# Nanobody binding to an HTH dtxR-type domain-containing protein

Target sequence: MADAQKPLTPSAIKYLLTLLELCQKDAGARCMDIAEQLRVTKPSVHSMIENLCAAGLAEKKKYGTVFLTPEGRMQAERYAVCCSLLRGRMQQTLGLNEEDARSAACAVLAQLPDAVPQMMERLSRGY

Starting nanobody (residues numbered sequentially): EVQLVESGGGVVQPGGSLRLSCVASRITSTYNYMAWYRQTPGNQRDWLATISDYGTAFYADSVKGRFTVSRDNAKNTVYLQMNSLRPEDTALYYCRDLDRDYWGQGTLVTVSS

Here is the predicted structure of the unmutated complex.
Amino acid sequence: MADAQKPLTPSAIKYLLTLLELCQKDAGARCMDIAEQLRVTKPSVHSMIENLCAAGLAEKKKYGTVFLTPEGRMQAERYAVCCSLLRGRMQQTLGLNEEDARSAACAVLAQLPDAVPQMMERLSRGY
Amino acid sequence: EVQLVESGGGVVQPGGSLRLSCVASRITSTYNYMAWYRQTPGNQRDWLATISDYGTAFYADSVKGRFTVSRDNAKNTVYLQMNSLRPEDTALYYCRDLDRDYWGQGTLVTVSS
Repeated sequence: MADAQKPLTPSAIKYLLTLLELCQKDAGARCMDIAEQLRVTKPSVHSMIENLCAAGLAEKKKYGTVFLTPEGRMQAERYAVCCSLLRGRMQQTLGLNEEDARSAACAVLAQLPDAVPQMMERLSRGY
Repeated sequence: EVQLVESGGGVVQPGGSLRLSCVASRITSTYNYMAWYRQTPGNQRDWLATISDYGTAFYADSVKGRFTVSRDNAKNTVYLQMNSLRPEDTALYYCRDLDRDYWGQGTLVTVSS
């Protein structure tokens, strides 16, 4: 579980979601691929990965690959579920296509990390 | 096109157990998040549990400790094990594909003596 005393930053959430996508089926993620997908510099990626490792959410392997720890995957999946639910609401309410709704939902979730538990509960309710 | 079919509902005594199944007609996306909900007449559907394709599970407080969600990806099936059932668990139970927002038709669970 994430430490209740240190909520994740918007940037950390974006990295967790990116790692979840890149680490499909237990494949690790290279810092180069993370940098390309998030359109940030490799030094920025290295800095954030060090922070996630210190928080117990990621680990680095030889050959420069990054894996989510079990706790990191649990946190990333929590945000991903919230993002999926919010995307659905945006498609229904705003008429956005799936790609735009997904992008918008992830942006909202990343900017409001402290609201995620409340949003998760409300978005998970039946309609 | 994906169709979700719930089964395993029925009549059970208070304190009893049931296992619900949800079978998908074909393989869903790589980010396959499946969820269980229930609905009583006149109320909104209540979320109960969510499970990822890697088996990470999340539960509503109302069922935590009594219900367990699990999955068998080889059979495209998600399960809801319900223990220590109470009359208030009587409801129509639905599974939902969160990635594509598909719902099943529901399976009825009745808990009564």

The structures here are computed, and every binding outcome is inferred from them rather than measured.

## CDR1 and its neighbours

Y31V is predicted to leave binding about the same. Binder Y31 lies against target L20, E21 and Q24, hydrogen bonding to Q24 and the backbone of the other two. Valine keeps no steady contact, while binder F58 gains one with target M120. The tyrosine's contacts appear dispensable, and the starting design remains the parent sequence.

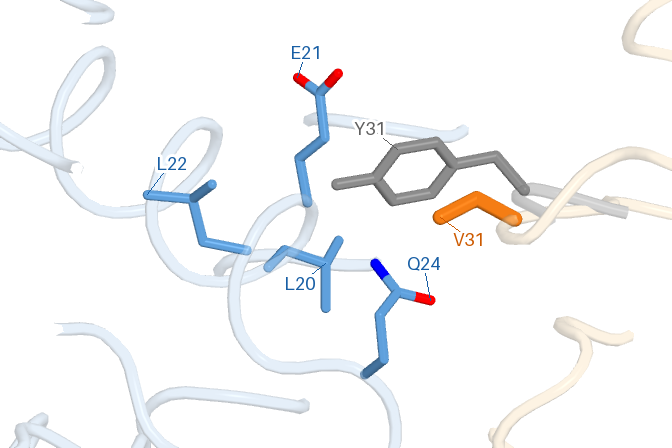
Y31V near target L20, E21 and Q24, with the old side chain gray, the new one orange and target residues blue. The close-ups each come from a single predicted structure, whose polar contacts are dashed; some don't hold up in repeat predictions, and the text doesn't count them.

T30S+Y33F+T56A is predicted to weaken binding. In the parent, T30 touches target Q24, Y33 covers target A80 and V81, and T56 hydrogen bonds to target E77. The mutant sheds a methyl group and two hydroxyls, but it cannot be placed reliably on the target, so the cause is unclear.

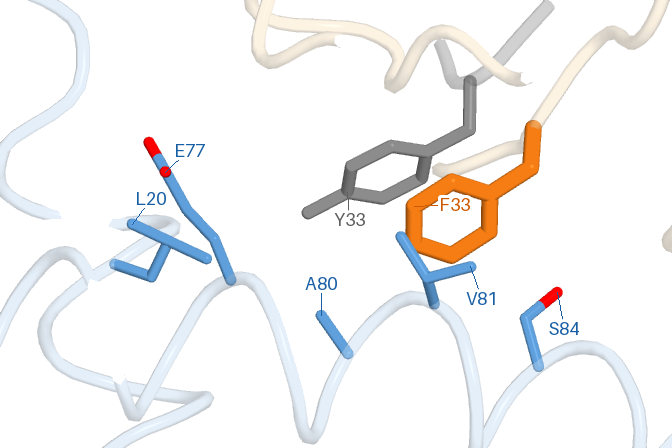
Y33F beside target E77, A80, V81 and S84.

## CDR2 and the helix carrying target E77

With S52G, predicted affinity rises sharply. The serine hydrogen bonds to target E77, whereas glycine only grazes E77 and V81. The binder shifts: its W47 gains target M120 and E121, and its T50 trades target V81 for M120. Removing the side chain probably lets CDR2 settle closer to the helix, which seems worth more than the lost bond. This mutant becomes the parent sequence.

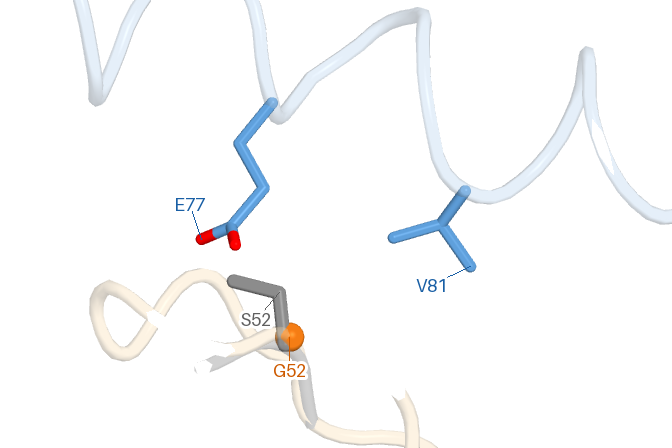
S52G near target E77 and V81, with the old binder laid onto the new pose.

Y33F+T56A scores below the new parent. F33 retains target A80 and V81 but loses S84. A56 keeps its backbone hydrogen bond to target E77, but gives up the side-chain bond and the contact with target R78. Binder Y31 now reaches E77, and T50 returns from target M120 to V81. Either lost hydroxyl could account for the decline.

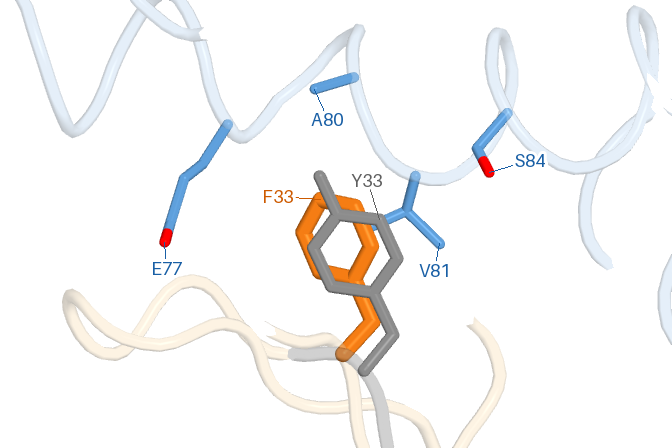
Y33F against target E77, A80, V81 and S84.

F58H+L98F is expected to be a weaker binder. F58 sits among target R78, V81 and M120; the smaller, more polar histidine hydrogen bonds to the R78 backbone but loses V81. In CDR3, F98 meets target V81 instead of L85, and binder Y33 loses target S84. Poorer hydrophobic fit at either substituted position is a plausible cause.

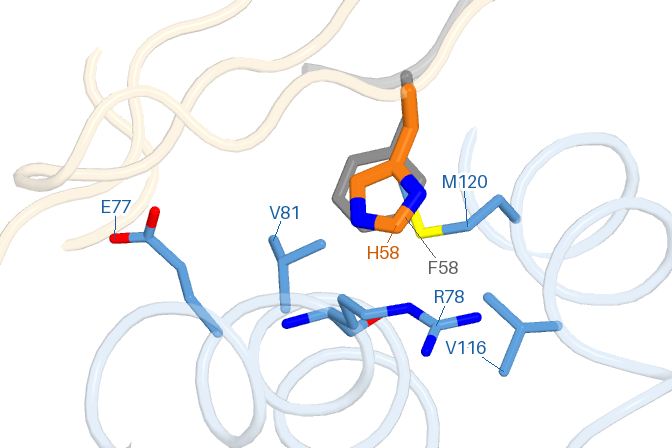
F58H among target R78, V81, V116 and M120.

G52S+D99G is predicted to weaken binding greatly. In the parent, G52 lightly contacts target E77 and V81, and D99 brushes target S84. The mutant has no dependable binding position. Restoring serine reverses the earlier helpful substitution and is the likely problem, although glycine could also loosen CDR3.

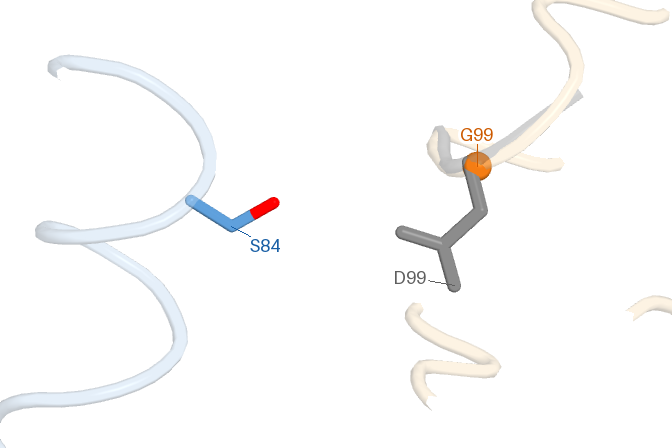
D99G near target S84, with the mutant laid onto the parent's pose.

Y31H+T56A scores above the parent sequence and replaces it. Since the shift, binder position 31 has had no steady target contact, and histidine adds none. A56 again keeps only its backbone bond to target E77 while resting against that residue, and binder Y33 gains contact with E77. These changes do not clearly explain the gain. They do show that the T56 hydroxyl is dispensable here, which casts suspicion on Y33F in the earlier pair.

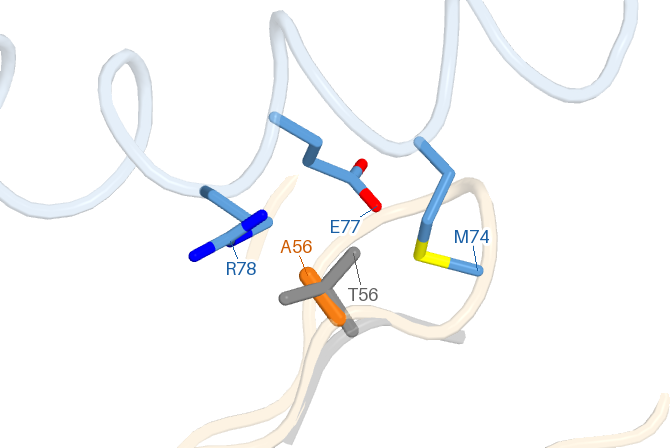
T56A beside target M74, E77 and R78.

Predicted affinity falls steeply with Y54Q+F58Y. The parent's Y54 ring spans target L20, R73 and E77, while F58 lies against target R78, V81, V116 and M120. The mutant's placement is uncertain. It removes one aromatic surface and adds a polar group to another, and either could disturb the packing.

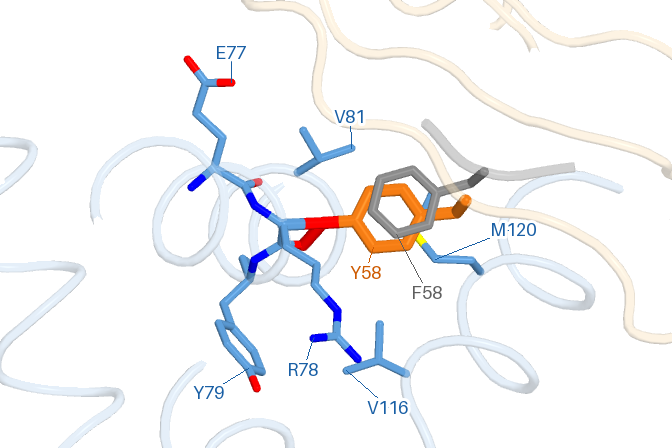
F58Y near target R78, V81, V116 and M120.

G52S+A57E scores far below the parent, and no reliable complex emerges. A57 has no steady target contact to lose, although a glutamate there adds negative charge to a loop that binds target E77. G52 sits close to target E77 and V81, and this further setback with serine fits a need for open space there.

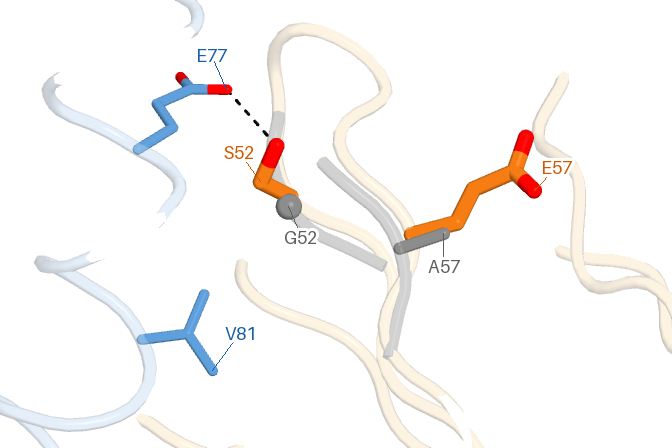
G52S+A57E near target E77 and V81.

G52Y alone is predicted to be very harmful. The glycine's light contact with target E77 and V81 gives way to an unresolved binding position. Together with the serine mutants, this suggests that a side chain at binder position 52 either crowds the target helix or prevents a loop shape that glycine allows.

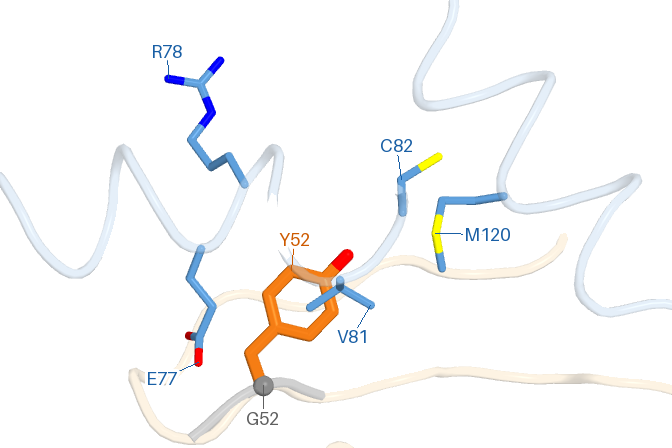
G52Y near target E77, R78, V81 and M120, with the mutant laid onto the parent's pose.

Y33D+T50Y+G55M is expected to be a much weaker binder. In the parent, Y33 covers target E77, V81 and S84, T50 touches target M120, and the G55 backbone hydrogen bonds to E77. The mutant cannot be positioned with confidence. Aspartate may repel E77, tyrosine may be too bulky, and methionine may strain the turn, but these effects cannot be separated.

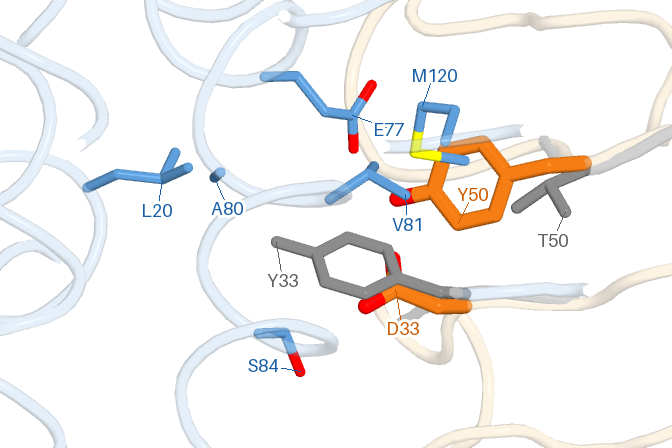
Y33D+T50Y near target E77, V81, S84 and M120, with the mutant laid onto the parent's pose.

## CDR2, CDR3 and the patch around target S84

D53Y+A57T+L98I is predicted to strengthen binding, and all three substitutions are carried forward. Y53 keeps the backbone hydrogen bond to target E77 while removing a nearby negative charge. T57 just reaches target R78, and I98 sits more firmly against target L85 than leucine does. Binder H31 and D99 gain hydrogen bonds to target S84, and D99 forms a salt bridge with target R87. Less repulsion and a better seated CDR3 could both contribute, so no single substitution gets the credit.

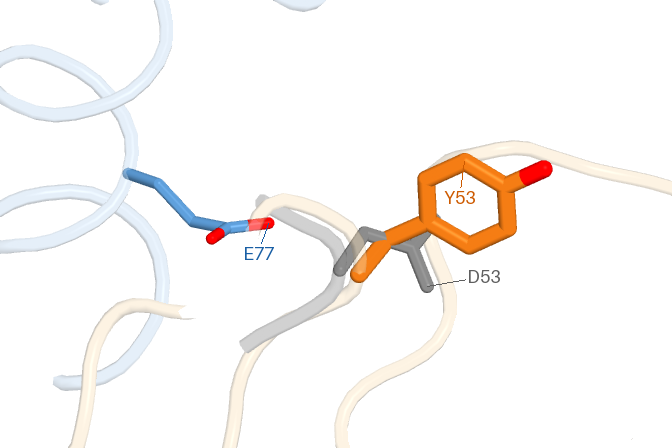
D53Y beside target E77.

Y54S+Y59F lowers predicted affinity. S54 retains the backbone bond to target E77 and adds a side-chain bond, but is too short to reach target L20 and R73. Binder A56 also loses target R78. Position 59 only skims target E121 with either ring, so losing the broad Y54 surface is the likelier cause.

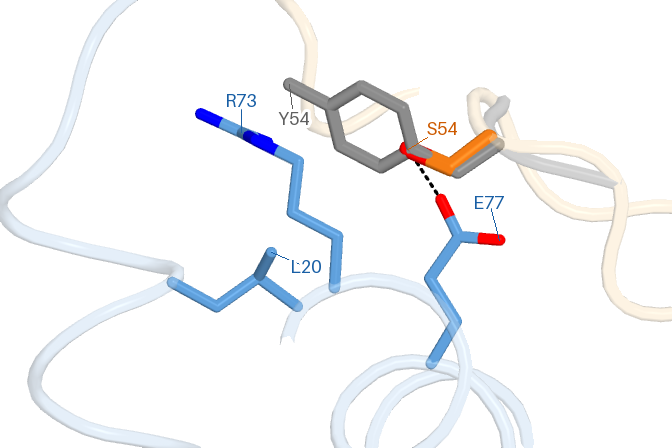
Y54S beside target L20, R73 and E77.

F58M+I98M scores far below the parent sequence. M58 keeps target M120 but loses R78 and V81, while M98 touches target V81 as well as L85. The bond from binder H31 to target S84 disappears, as do the contacts of framework Y37 and R45 with target Y127. Methionine is hydrophobic but flexible, and may seat the binder less well than a flat ring or a branched side chain.

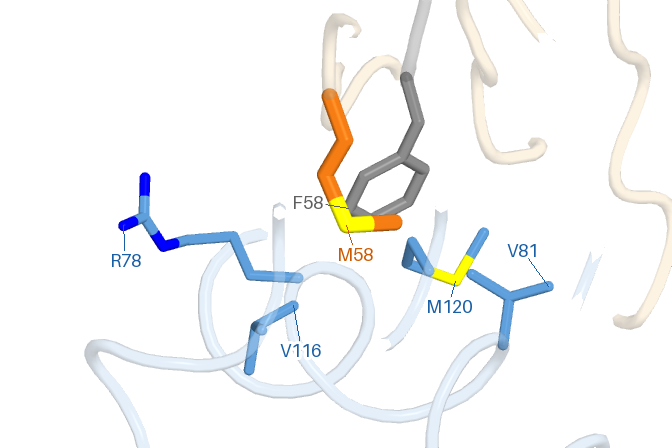
F58M among target R78, V81, V116 and M120.

S29L+Y59N+D99E is predicted to be harmless but no improvement, so the parent stays. L29 loses the serine's hydrogen bond to target Q24, and N59 remains at the fringe of target E121. E99 preserves both the bond to target S84 and the salt bridge with R87, although binder H31 loses its own bond to S84. Either acid seems to serve at position 99, and positions 29 and 59 look tolerant.

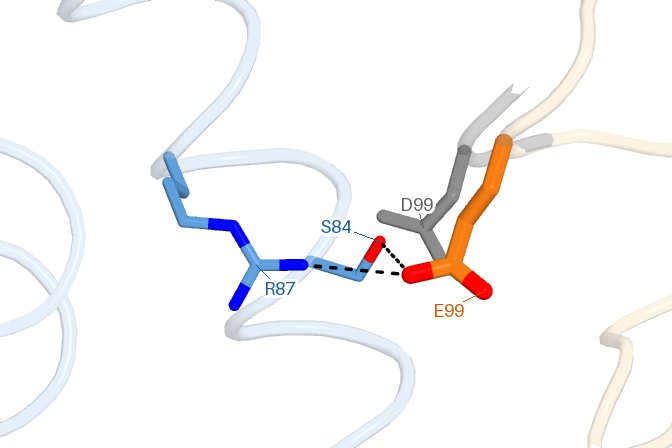
D99E beside target S84 and R87.

F58Y on its own is predicted to weaken binding. Tyrosine keeps the ring's contacts with target R78, V81 and M120, adds V116, and hydrogen bonds to the R78 backbone. Binder H31 meanwhile loses target S84. The added contacts do not explain the decline; burying a hydroxyl in this largely hydrophobic site may cost more than its bond returns.

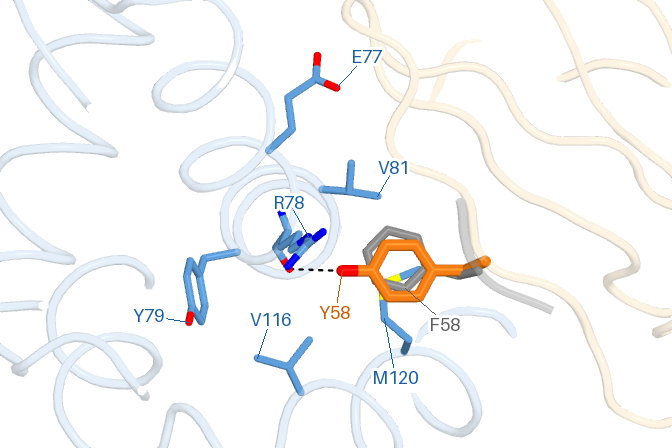
F58Y among target R78, V81, V116 and M120.

## The whole interface

The best design carries Y31H+S52G+D53Y+T56A+A57T+L98I. It scores far above the starting nanobody, and its interface is predicted with confidence.

Final sequence: EVQLVESGGGVVQPGGSLRLSCVASRITSTHNYMAWYRQTPGNQRDWLATIGYYGATFYADSVKGRFTVSRDNAKNTVYLQMNSLRPEDTALYYCRDIDRDYWGQGTLVTVSS

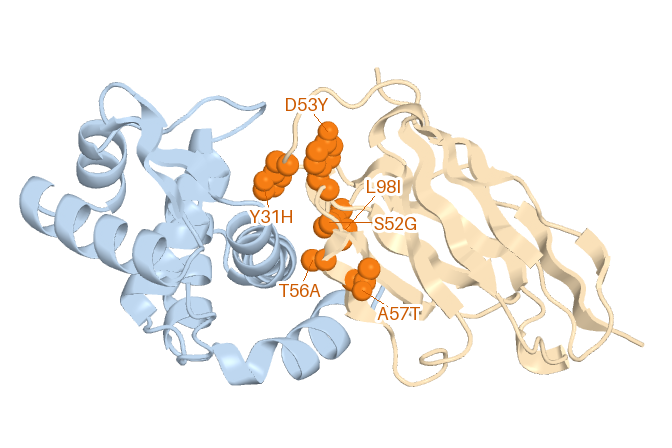
The final complex, with the target pale blue, the binder pale orange and side chains that differ from the start as orange spheres.

The predictions favor a CDR2 that holds target E77 through backbone hydrogen bonds from binder positions 53 to 56. Glycine at 52 is the clearest preference. Around it, they favor tyrosine at 54 against target L20 and R73, tyrosine at 33 over target A80, V81 and S84, and phenylalanine at 58 among target R78, V81 and M120.

In CDR3, the favored arrangement is a branched hydrophobic residue at 98 against target L85 and an acid at 99 beside target S84 and R87, though the evidence comes from combined substitutions. The framework extends the modelled interface, with binder W47 against target M120, E121 and S124, and binder Y37, R45 and W103 around target Y127.

The predictions argue against a side chain at 52, replacing the ring at 58 or making it more polar, and, less certainly, replacing the tyrosines at 33 and 54. An extra hydrogen bond at 52, 54 or 58 never comes with better predicted binding, which suggests that close fit matters more at these positions.